# Replacing residues in an antibody Fv against a plant proteinase inhibitor

The target was a small proteinase inhibitor from a flowering plant.

Target sequence: MSGPHCFGKQAWPELLGEKAEVAKETIERENPSVRARFIKQGHYRTMDYRCDRVWVWTTEGQTGVVVEVPKVG

Starting Fv: VH: QVQLVQSGAEVKKPGSSVKVSCKASGYTFSDFELHWVRQAPGQGLEWMGVILISSGDPDYNQRFKGRVTITADESTSTAYMELSSLRSEDTAVYYCARQKDYVDFLAYWGQGTLVTVSS VL: DIVMTQTPLSLSVTPGQPASISCRSSRSLLNIRGNNQLHWYLQKPGQSPQLLIYKASNRNIGVPDRFSGSGSGTDFTLKISRVEAEDVGVYYCSQKYQELETFGQGTKLEIK

Predicted complex (target, then binder):
Amino acid sequence: MSGPHCFGKQAWPELLGEKAEVAKETIERENPSVRARFIKQGHYRTMDYRCDRVWVWTTEGQTGVVVEVPKVG
Amino acid sequence: QVQLVQSGAEVKKPGSSVKVSCKASGYTFSDFELHWVRQAPGQGLEWMGVILISSGDPDYNQRFKGRVTITADESTSTAYMELSSLRSEDTAVYYCARQKDYVDFLAYWGQGTLVTVSS
Amino acid sequence: DIVMTQTPLSLSVTPGQPASISCRSSRSLLNIRGNNQLHWYLQKPGQSPQLLIYKASNRNIGVPDRFSGSGSGTDFTLKISRVEAEDVGVYYCSQKYQELETFGQGTKLEIK
């Protein structure tokens, strides 16, 4: 069965522990087809899957540090 | 009952700004996103942007880049959309809307706010 | 951007008769999990849009079963098996395959 395909880099394990702003800049530079979306740890995201989005869990929302490996989805 | 109640109609001059509010009730405000969609008279729907309440993280339709600012105040359960440098083509009804549960389609809509920009 | 094209743009229907609205997208809306990110809204006169169908074929709560959605990929259809007076309004398809939601131009349904 043919499904949609996401292009470019799909995960950023190297950004774990990085500052939120640096992570967003890096993700969007390395894959121009995605937008990084900050979510504060302990909160939920939508359960849908999209190729144009990278959820970035951080300690303080738009600030703080990355607490999970950012991945496309 | 999920409710989204918006501020009243506004008449603005070209070049000014407008800030529309959307007060939410009936759910935990920080658990969801709020979207803004507008509709010019006699026209279809145009998505403007979204804010994830818990982080305050907005994302915008690039057509409005630099002119739209979406914010939220958790203490009052209120989201705001501010549109600057208004033009006559910005005359529209502006809606706030929330997704259904934790999925990304808009099930709950505010009543709409007419913004008229007259030269 | 993903362009959504609706046909027809206007329908005039005798009460009790069926109606069918087509929506085409400029790219496939089928995501990697096998779900079509295609939704249908109805905007009744003087009202805010209301969700009718999500993910191509799922009726939202409270939507009568005379409404059905079908299709996959780029071609989608909304059907009303027996049109009633309360069905008057403008029907929009939308895609949320991307964060940038885009809508069809709308199909105005009127009663003859």
């Amino acid at each position: 069965m043919s499904g949609p395909h996401c292009f470019g880099k799909q995960a950023w394990p190297e950004l774990l522990g990085e500052k939120a702003e640096v992570a967003k800049e890096t993700i969007e530079r390395e894959n121009p087809s995605v937008r990084a979306r900050f979510i504060k740890q302990g909160h939920y995201r939508t359960m849908d899957y999209r190729c144009d989005r990278v959820w970035v869990w951080t300690t303080e929302g738009q600030t703080g540090v990355v607490v999970e490996v950012p991945k496309v989805g | 009952q999920v409710q989204l109640v918006q501020s009243g109609a506004e008449v603005k001059k070209p070049g000014s700004s407008v800030k529309v509010s959307c007060k939410a009730s009936g759910y935990t405000f920080s658990d969801f996103e709020l979207h803004w969609v507008r509709q010019a008279p006699g026209q279809g729907l145009e998505w403007m942007g979204v804010i994830l309440i818990s982080s305050g993280d907005p994302d915008y339709n690039q057509r409005f880049k630099g002119r739209v600012t979406i914010t939220a105040d958790e203490s009052t359960s209120t989201a705001y959309m501010e549109l600057s440098s208004l033009r006559s083509e910005d005359t529209a009804v502006y809606y706030c809307a929330r997704q259904k549960d934790y999925v990304d389609f808009l099930a709950y809509w505010g009543q709409g706010t007419l913004v008229t920009v007259s030269s | 951007d993903i362009v959504m094209t609706q046909t027809p743009l206007s329908l005039s229907v005798t009460p009790g008769q069926p109606a069918s609205i087509s929506c085409r997208s400029s790219r496939s809306l089928l995501n990697i999990r096998g779900n079509n990110q295609l939704h249908w809204y109805l905007q009744k006169p003087g009202q805010s849009p209301q969700l009718l169908i999500y993910k191509a074929s799922n009726r939202n709560i409270g939507v009568p079963d005379r409404f059905s959605g079908s299709g996959s990929g780029t071609d989608f259809t909304l059907k009303i098996s027996r049109v009633e007076a309360e069905d008057v309004g403008v029907y929009y398809c939308s895609q949320k395959y991307q964060e940038l939601e885009t809508f069809g131009q709308g199909t105005k349904l009127e009663i003859k």

The site covered the strand from Arg35 to Lys40, the loop from His43 to Asp52, Trp55, the turn at Gly61 and Gln62, and the N-terminal segment. Binder residues are labelled VH or VL and numbered sequentially along each chain; unlabelled residues belong to the target.

All structures and binding effects here were computed rather than measured. Each candidate was built on, and compared with, the best design so far, called the incumbent.

## 1. VH Val50 and Asp57

In this model, changing VH valine 50 to proline and VH aspartate 57 to isoleucine appeared to leave the binder far worse at binding. No reliable pose emerged. VH Val50 had only grazed Arg37, whereas VH Asp57 had formed a salt bridge with it and hydrogen-bonded to the backbone of Phe38. An isoleucine side chain can do neither, but the proline may also have been responsible.

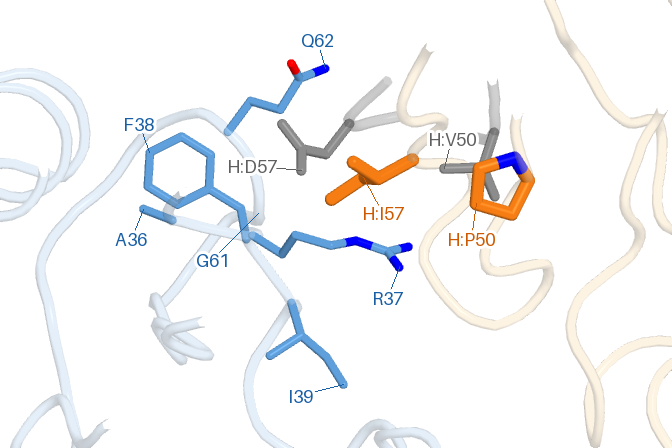
VH Asp57 to isoleucine and Val50 to proline near Arg37 and Phe38, with old side chains gray, new ones orange and target residues blue. Throughout, dashed lines are the polar contacts of just the one model drawn; the description keeps to bonds found in a majority of the models.

## 2. VH Gly56

Binding was evaluated for VH glycine 56 to isoleucine, which helped in the prediction, making this the incumbent. Both residues made a backbone hydrogen bond to Gln62. Nearby, VH Leu52 shifted from Ile39 onto Arg37 and Trp55, and VH Ser55 lost its bond to Gln62. The branched residue may have reshaped CDR-H2, improving the fit indirectly.

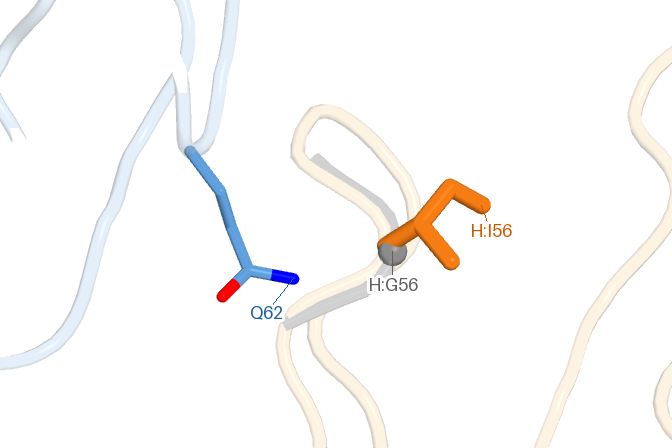
VH Gly56 to isoleucine, beside Gln62.

## 3. VH Asp59

Note: VH aspartate 59 to glutamine was expected to weaken the complex greatly. Glutamine still lay against Arg37 but, being neutral, lost the salt bridges to Arg35 and Arg37. VH Glu33 picked up a bridge to Arg37, apparently without compensating. Negative charge between these arginines seemed important.

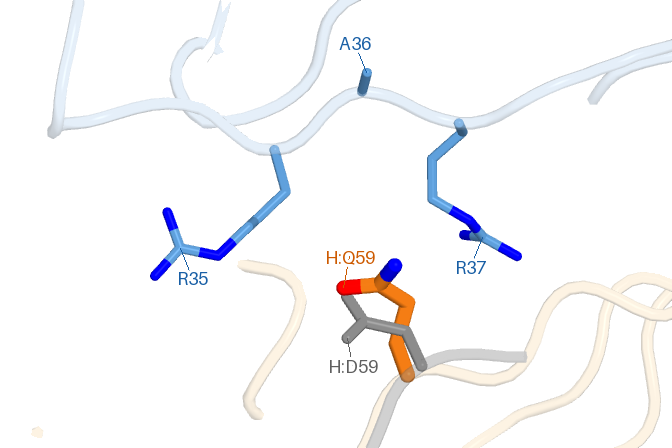
VH Asp59 to glutamine, with Arg35 and Arg37.

## 4. VL Glu99

Predicted binding, given VL glutamate 99 to aspartate, dropped sharply. The glutamate had bridged Arg37 and Arg50 while its backbone bonded to Asp52; the candidate had no dependable pose. Aspartate keeps the charge but is one methylene shorter, so reach probably mattered too.

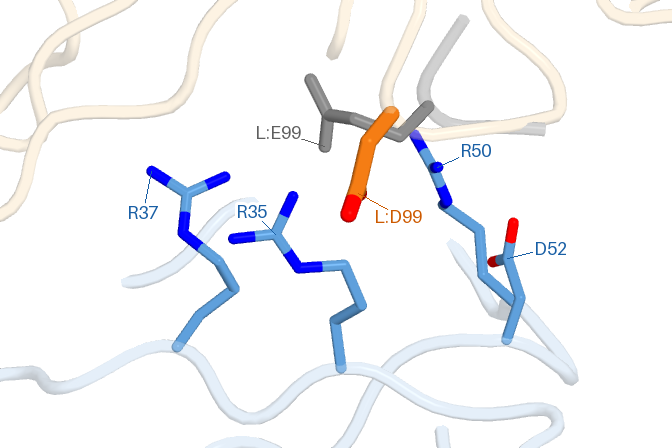
VL Glu99 to aspartate, with Arg37, Arg50 and Asp52.

## 5. VL Arg33

With VL arginine 33 changed to leucine, the modelled complex stayed about as strong as before, and the incumbent stood. The hydrogen bond to the Met47 backbone disappeared, while packing against Tyr49 survived. This suggested that covering the aromatic ring mattered more than the charge.

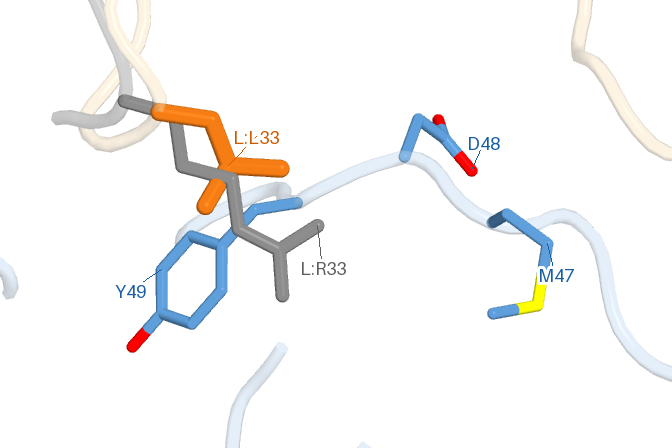
VL Arg33 to leucine, near Met47 and Tyr49.

## 6. VL Arg33

In this model, VL arginine 33 to asparagine appeared to make the binder much worse. It also lost the Met47 bond, but only brushed Tyr49. A short polar amide presumably could not supply the nonpolar surface offered by leucine or the arginine stem.

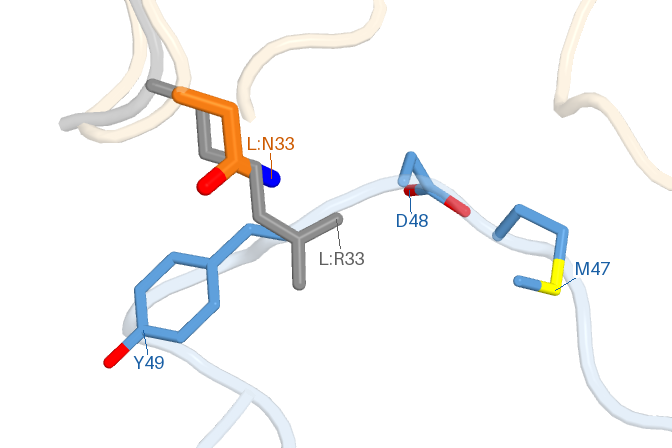
VL Arg33 to asparagine, near Met47 and Tyr49.

## 7. VH Ser30 and Ser55

VH serine 30 to asparagine and VH serine 55 to asparagine were evaluated together, and badly hurt predicted binding. The Fv could not be placed with confidence. VH Ser30 had hardly reached His43, while VH Ser55 had nestled against Phe38 and Gly61, bonding to the Phe38 backbone. Crowding there was plausible, though neither replacement was tested alone.

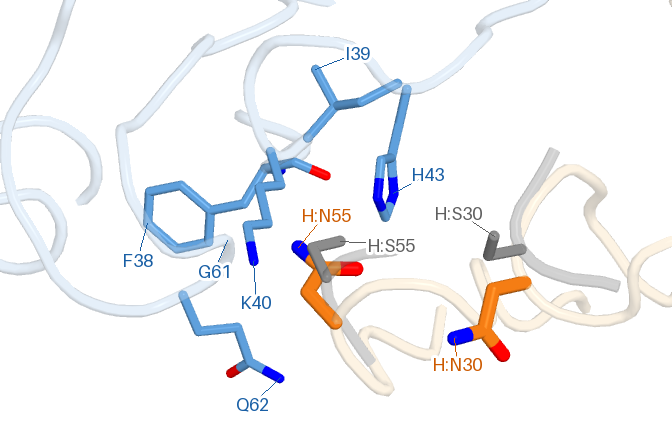
VH Ser55 and Ser30, each to asparagine, with Phe38, His43 and Gly61.

## 8. VH Asp57

Note: VH aspartate 57 to proline was expected to weaken the complex severely. No trustworthy pose resulted. Proline lacks both the carboxylate that had engaged Arg37 and Phe38 and the backbone NH that could donate a bond to Arg37. It may also have distorted the loop.

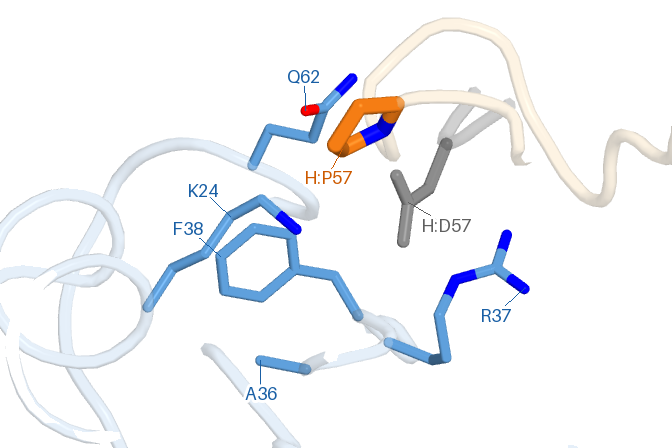
VH Asp57 to proline, overlaid on the earlier design's pose near Arg37, Phe38 and Gln62.

## 9. VH Asp31 and Tyr102

Given VH aspartate 31 to serine and VH tyrosine 102 to aspartate, computed binding fell steeply. Both original residues had rested on Tyr44, and VH Tyr102 had paired backbones with Met47. Stripping packing from Tyr44 could explain why no convincing pose remained, but the effects could not be separated.

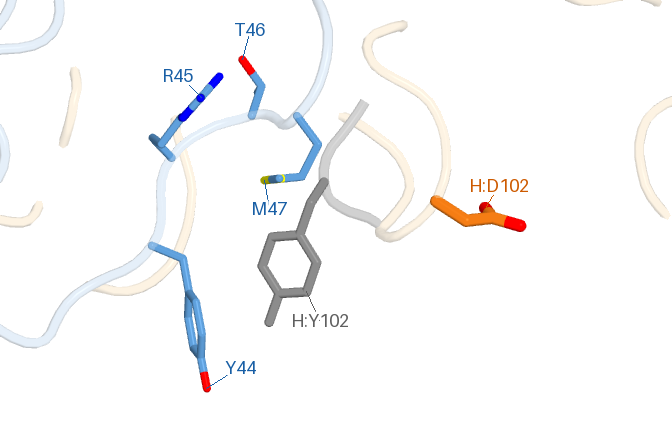
VH Tyr102 to aspartate, overlaid on the earlier design's pose near Tyr44 and Met47.

## 10. VH Asp104 and VL Ile32

Owing to VH aspartate 104 to histidine together with VL isoleucine 32 to alanine, the predicted complex weakened greatly. Its pose became uncertain. VH Asp104 had bridged Arg50 despite lying near the like-charged Asp48, and VL Ile32 had covered Pro4 and Tyr49. Losing either the charge or the hydrophobic bulk could have been costly.

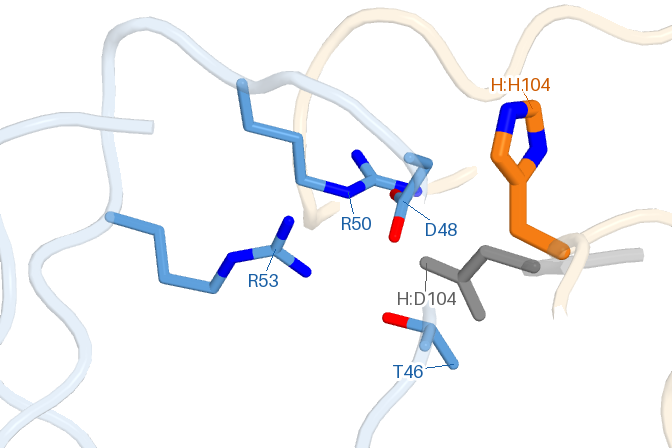
VH Asp104 to histidine, with Asp48 and Arg50.

## 11. VH Ile56

In this model, VH isoleucine 56 to leucine appeared to leave the binder worse. The backbone bond to Gln62 persisted, but VH Leu52 left Arg37 for Ile39 and VH Ser55 regained its Gln62 bond, much as with glycine. Branching close to the backbone, more than hydrophobicity, may have been isoleucine's advantage.

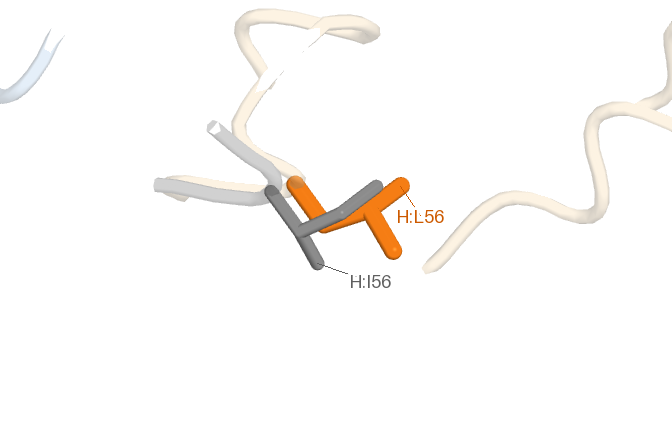
VH Ile56 to leucine, with no target residue close enough to draw.

## 12. VL Ile32

Binding was evaluated for VL isoleucine 32 to proline, which improved the prediction and was carried forward. Proline kept the packing on Pro4 and Tyr49 and added Cys51. Its compact ring probably suited this nonpolar patch and may have stiffened CDR-L1.

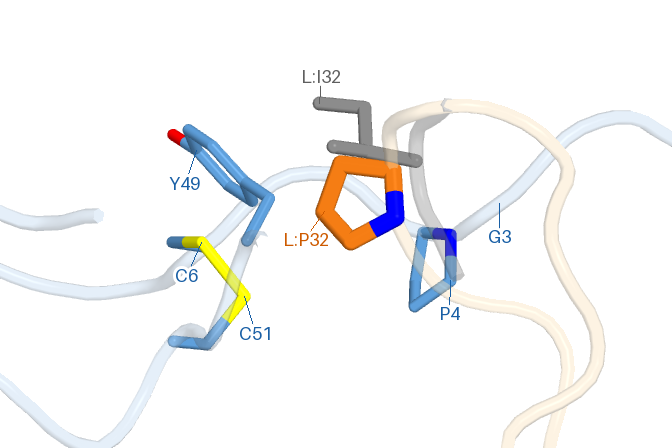
VL Ile32 to proline, among Pro4, Tyr49 and Cys51.

## 13. VH Val103

Note: VH valine 103 to serine was expected to strengthen the complex, and it joined the incumbent. Both residues merely skimmed Thr46, and VH Asp104 lost its salt bridge to Arg50. The contacts did not explain the gain.

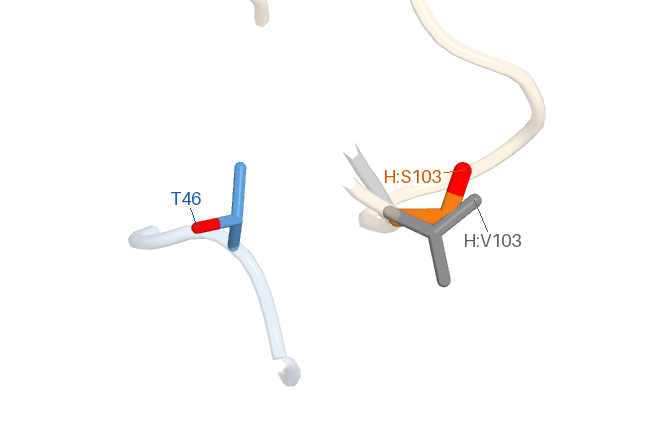
VH Val103 to serine, beside Thr46.

## 14. VL Arg33

Modelled binding, given VL arginine 33 to alanine, dropped a long way. Packing on Tyr49 dwindled to a glancing touch. Elsewhere, VH Asp31 came off Tyr44, VH Leu52 came off Arg37, and VH Ser54 lost a bond to the Lys40 backbone. As with asparagine, inadequate coverage of Tyr49 was the likely cause.

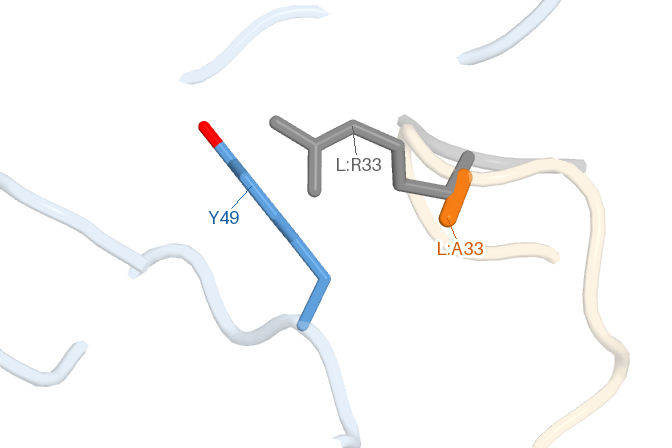
VL Arg33 to alanine, beside Tyr49.

## 15. VH Leu52 and VL Asn60

Owing to VH leucine 52 to isoleucine plus VL asparagine 60 to histidine, the predicted complex strengthened, and both were kept. VH Ile52 packed against Arg37 and Trp55 as leucine had, while neither residue at VL 60 made lasting target contact. A subtler fit at VH 52 was possible, but neither replacement could be credited individually.

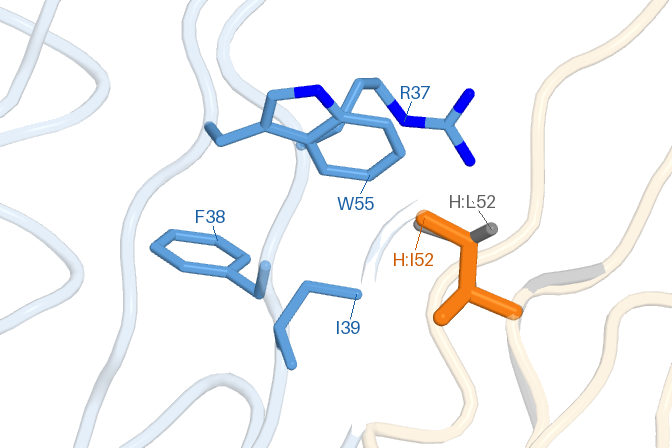
VH Leu52 to isoleucine, with Arg37 and Trp55.

## 16. VH Ser55

In this model, VH serine 55 to threonine appeared to reduce binding. Threonine retained serine's contacts, added packing on Lys40 and made a backbone bond to Gln62, but VH Asp57 stopped packing on Gln62. The extra methyl may have nudged a snug loop out of place despite the added contacts.

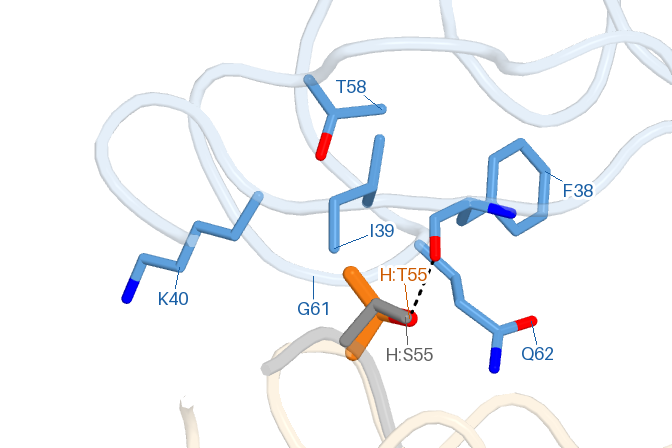
VH Ser55 to threonine, with Phe38, Lys40, Gly61 and Gln62.

## 17. VL Leu30

Binding was evaluated for VL leucine 30 to isoleucine, which neither clearly helped nor hurt in the prediction and was not kept. Leucine had grazed Gly3; isoleucine grazed Gly3 and Pro4. Such peripheral contact probably contributed little.

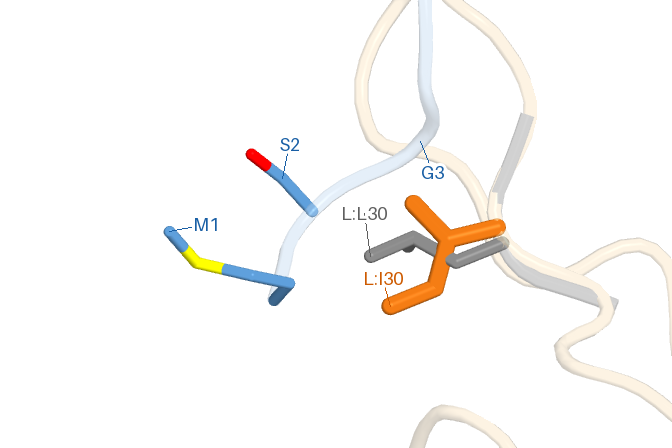
VL Leu30 to isoleucine, near Ser2 and Gly3.

## 18. VH Ser103

Note: VH serine 103 to threonine was expected to leave the complex essentially unchanged, so serine stayed. Contact with Thr46 remained marginal. Since threonine resembles valine in shape yet matched serine, this position may have preferred polarity.

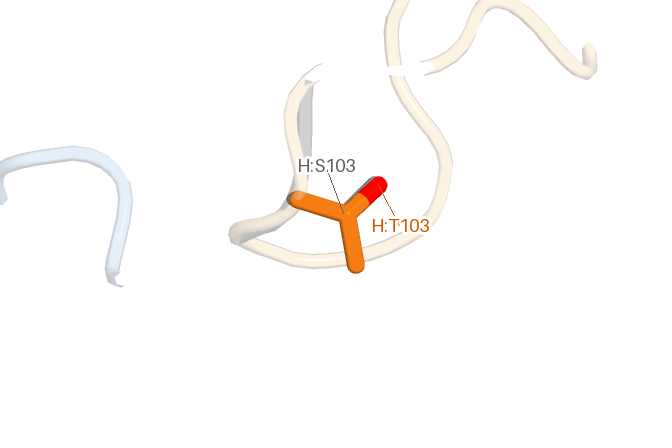
VH Ser103 to threonine, with no target residue close enough to draw.

## The resulting design

Candidate 15 was the overall best, with a confidently modelled interface and far better predicted binding than the start. It carried VH Ile52, Ile56 and Ser103, and VL Pro32 and His60.

Final Fv: VH: QVQLVQSGAEVKKPGSSVKVSCKASGYTFSDFELHWVRQAPGQGLEWMGVIIISSIDPDYNQRFKGRVTITADESTSTAYMELSSLRSEDTAVYYCARQKDYSDFLAYWGQGTLVTVSS VL: DIVMTQTPLSLSVTPGQPASISCRSSRSLLNPRGNNQLHWYLQKPGQSPQLLIYKASNRHIGVPDRFSGSGSGTDFTLKISRVEAEDVGVYYCSQKYQELETFGQGTKLEIK

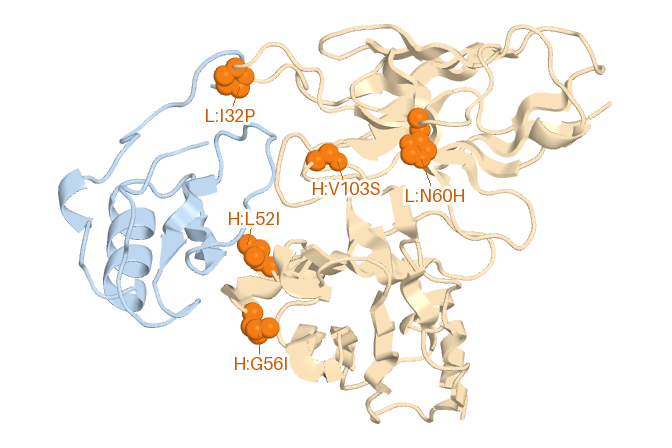
The final complex, with the target pale blue, the binder pale orange and side chains differing from the start as orange spheres.

## What this target wants

The predictions favored acidic side chains facing Arg35, Arg37 and Arg50: aspartate at VH 57 and 59, and the longer glutamate at VL 99. Around Tyr49 they favored nonpolar coverage, from proline at VL 32 and arginine or leucine at VL 33.

Along the target's strand, they favored a small serine at VH 55, supported by isoleucine at VH 56, with isoleucine or leucine at VH 52 against Arg37 and Trp55. Serine or threonine suited VH 103. VH Tyr102 against Tyr44 looked worth preserving, though it was never changed alone.

The replacements to avoid, by these predictions, were neutralizing VH Asp59, shortening VL Glu99, placing proline at VH 57, enlarging VH Ser55, using leucine at VH 56, and leaving Tyr49 with only alanine or asparagine at VL 33.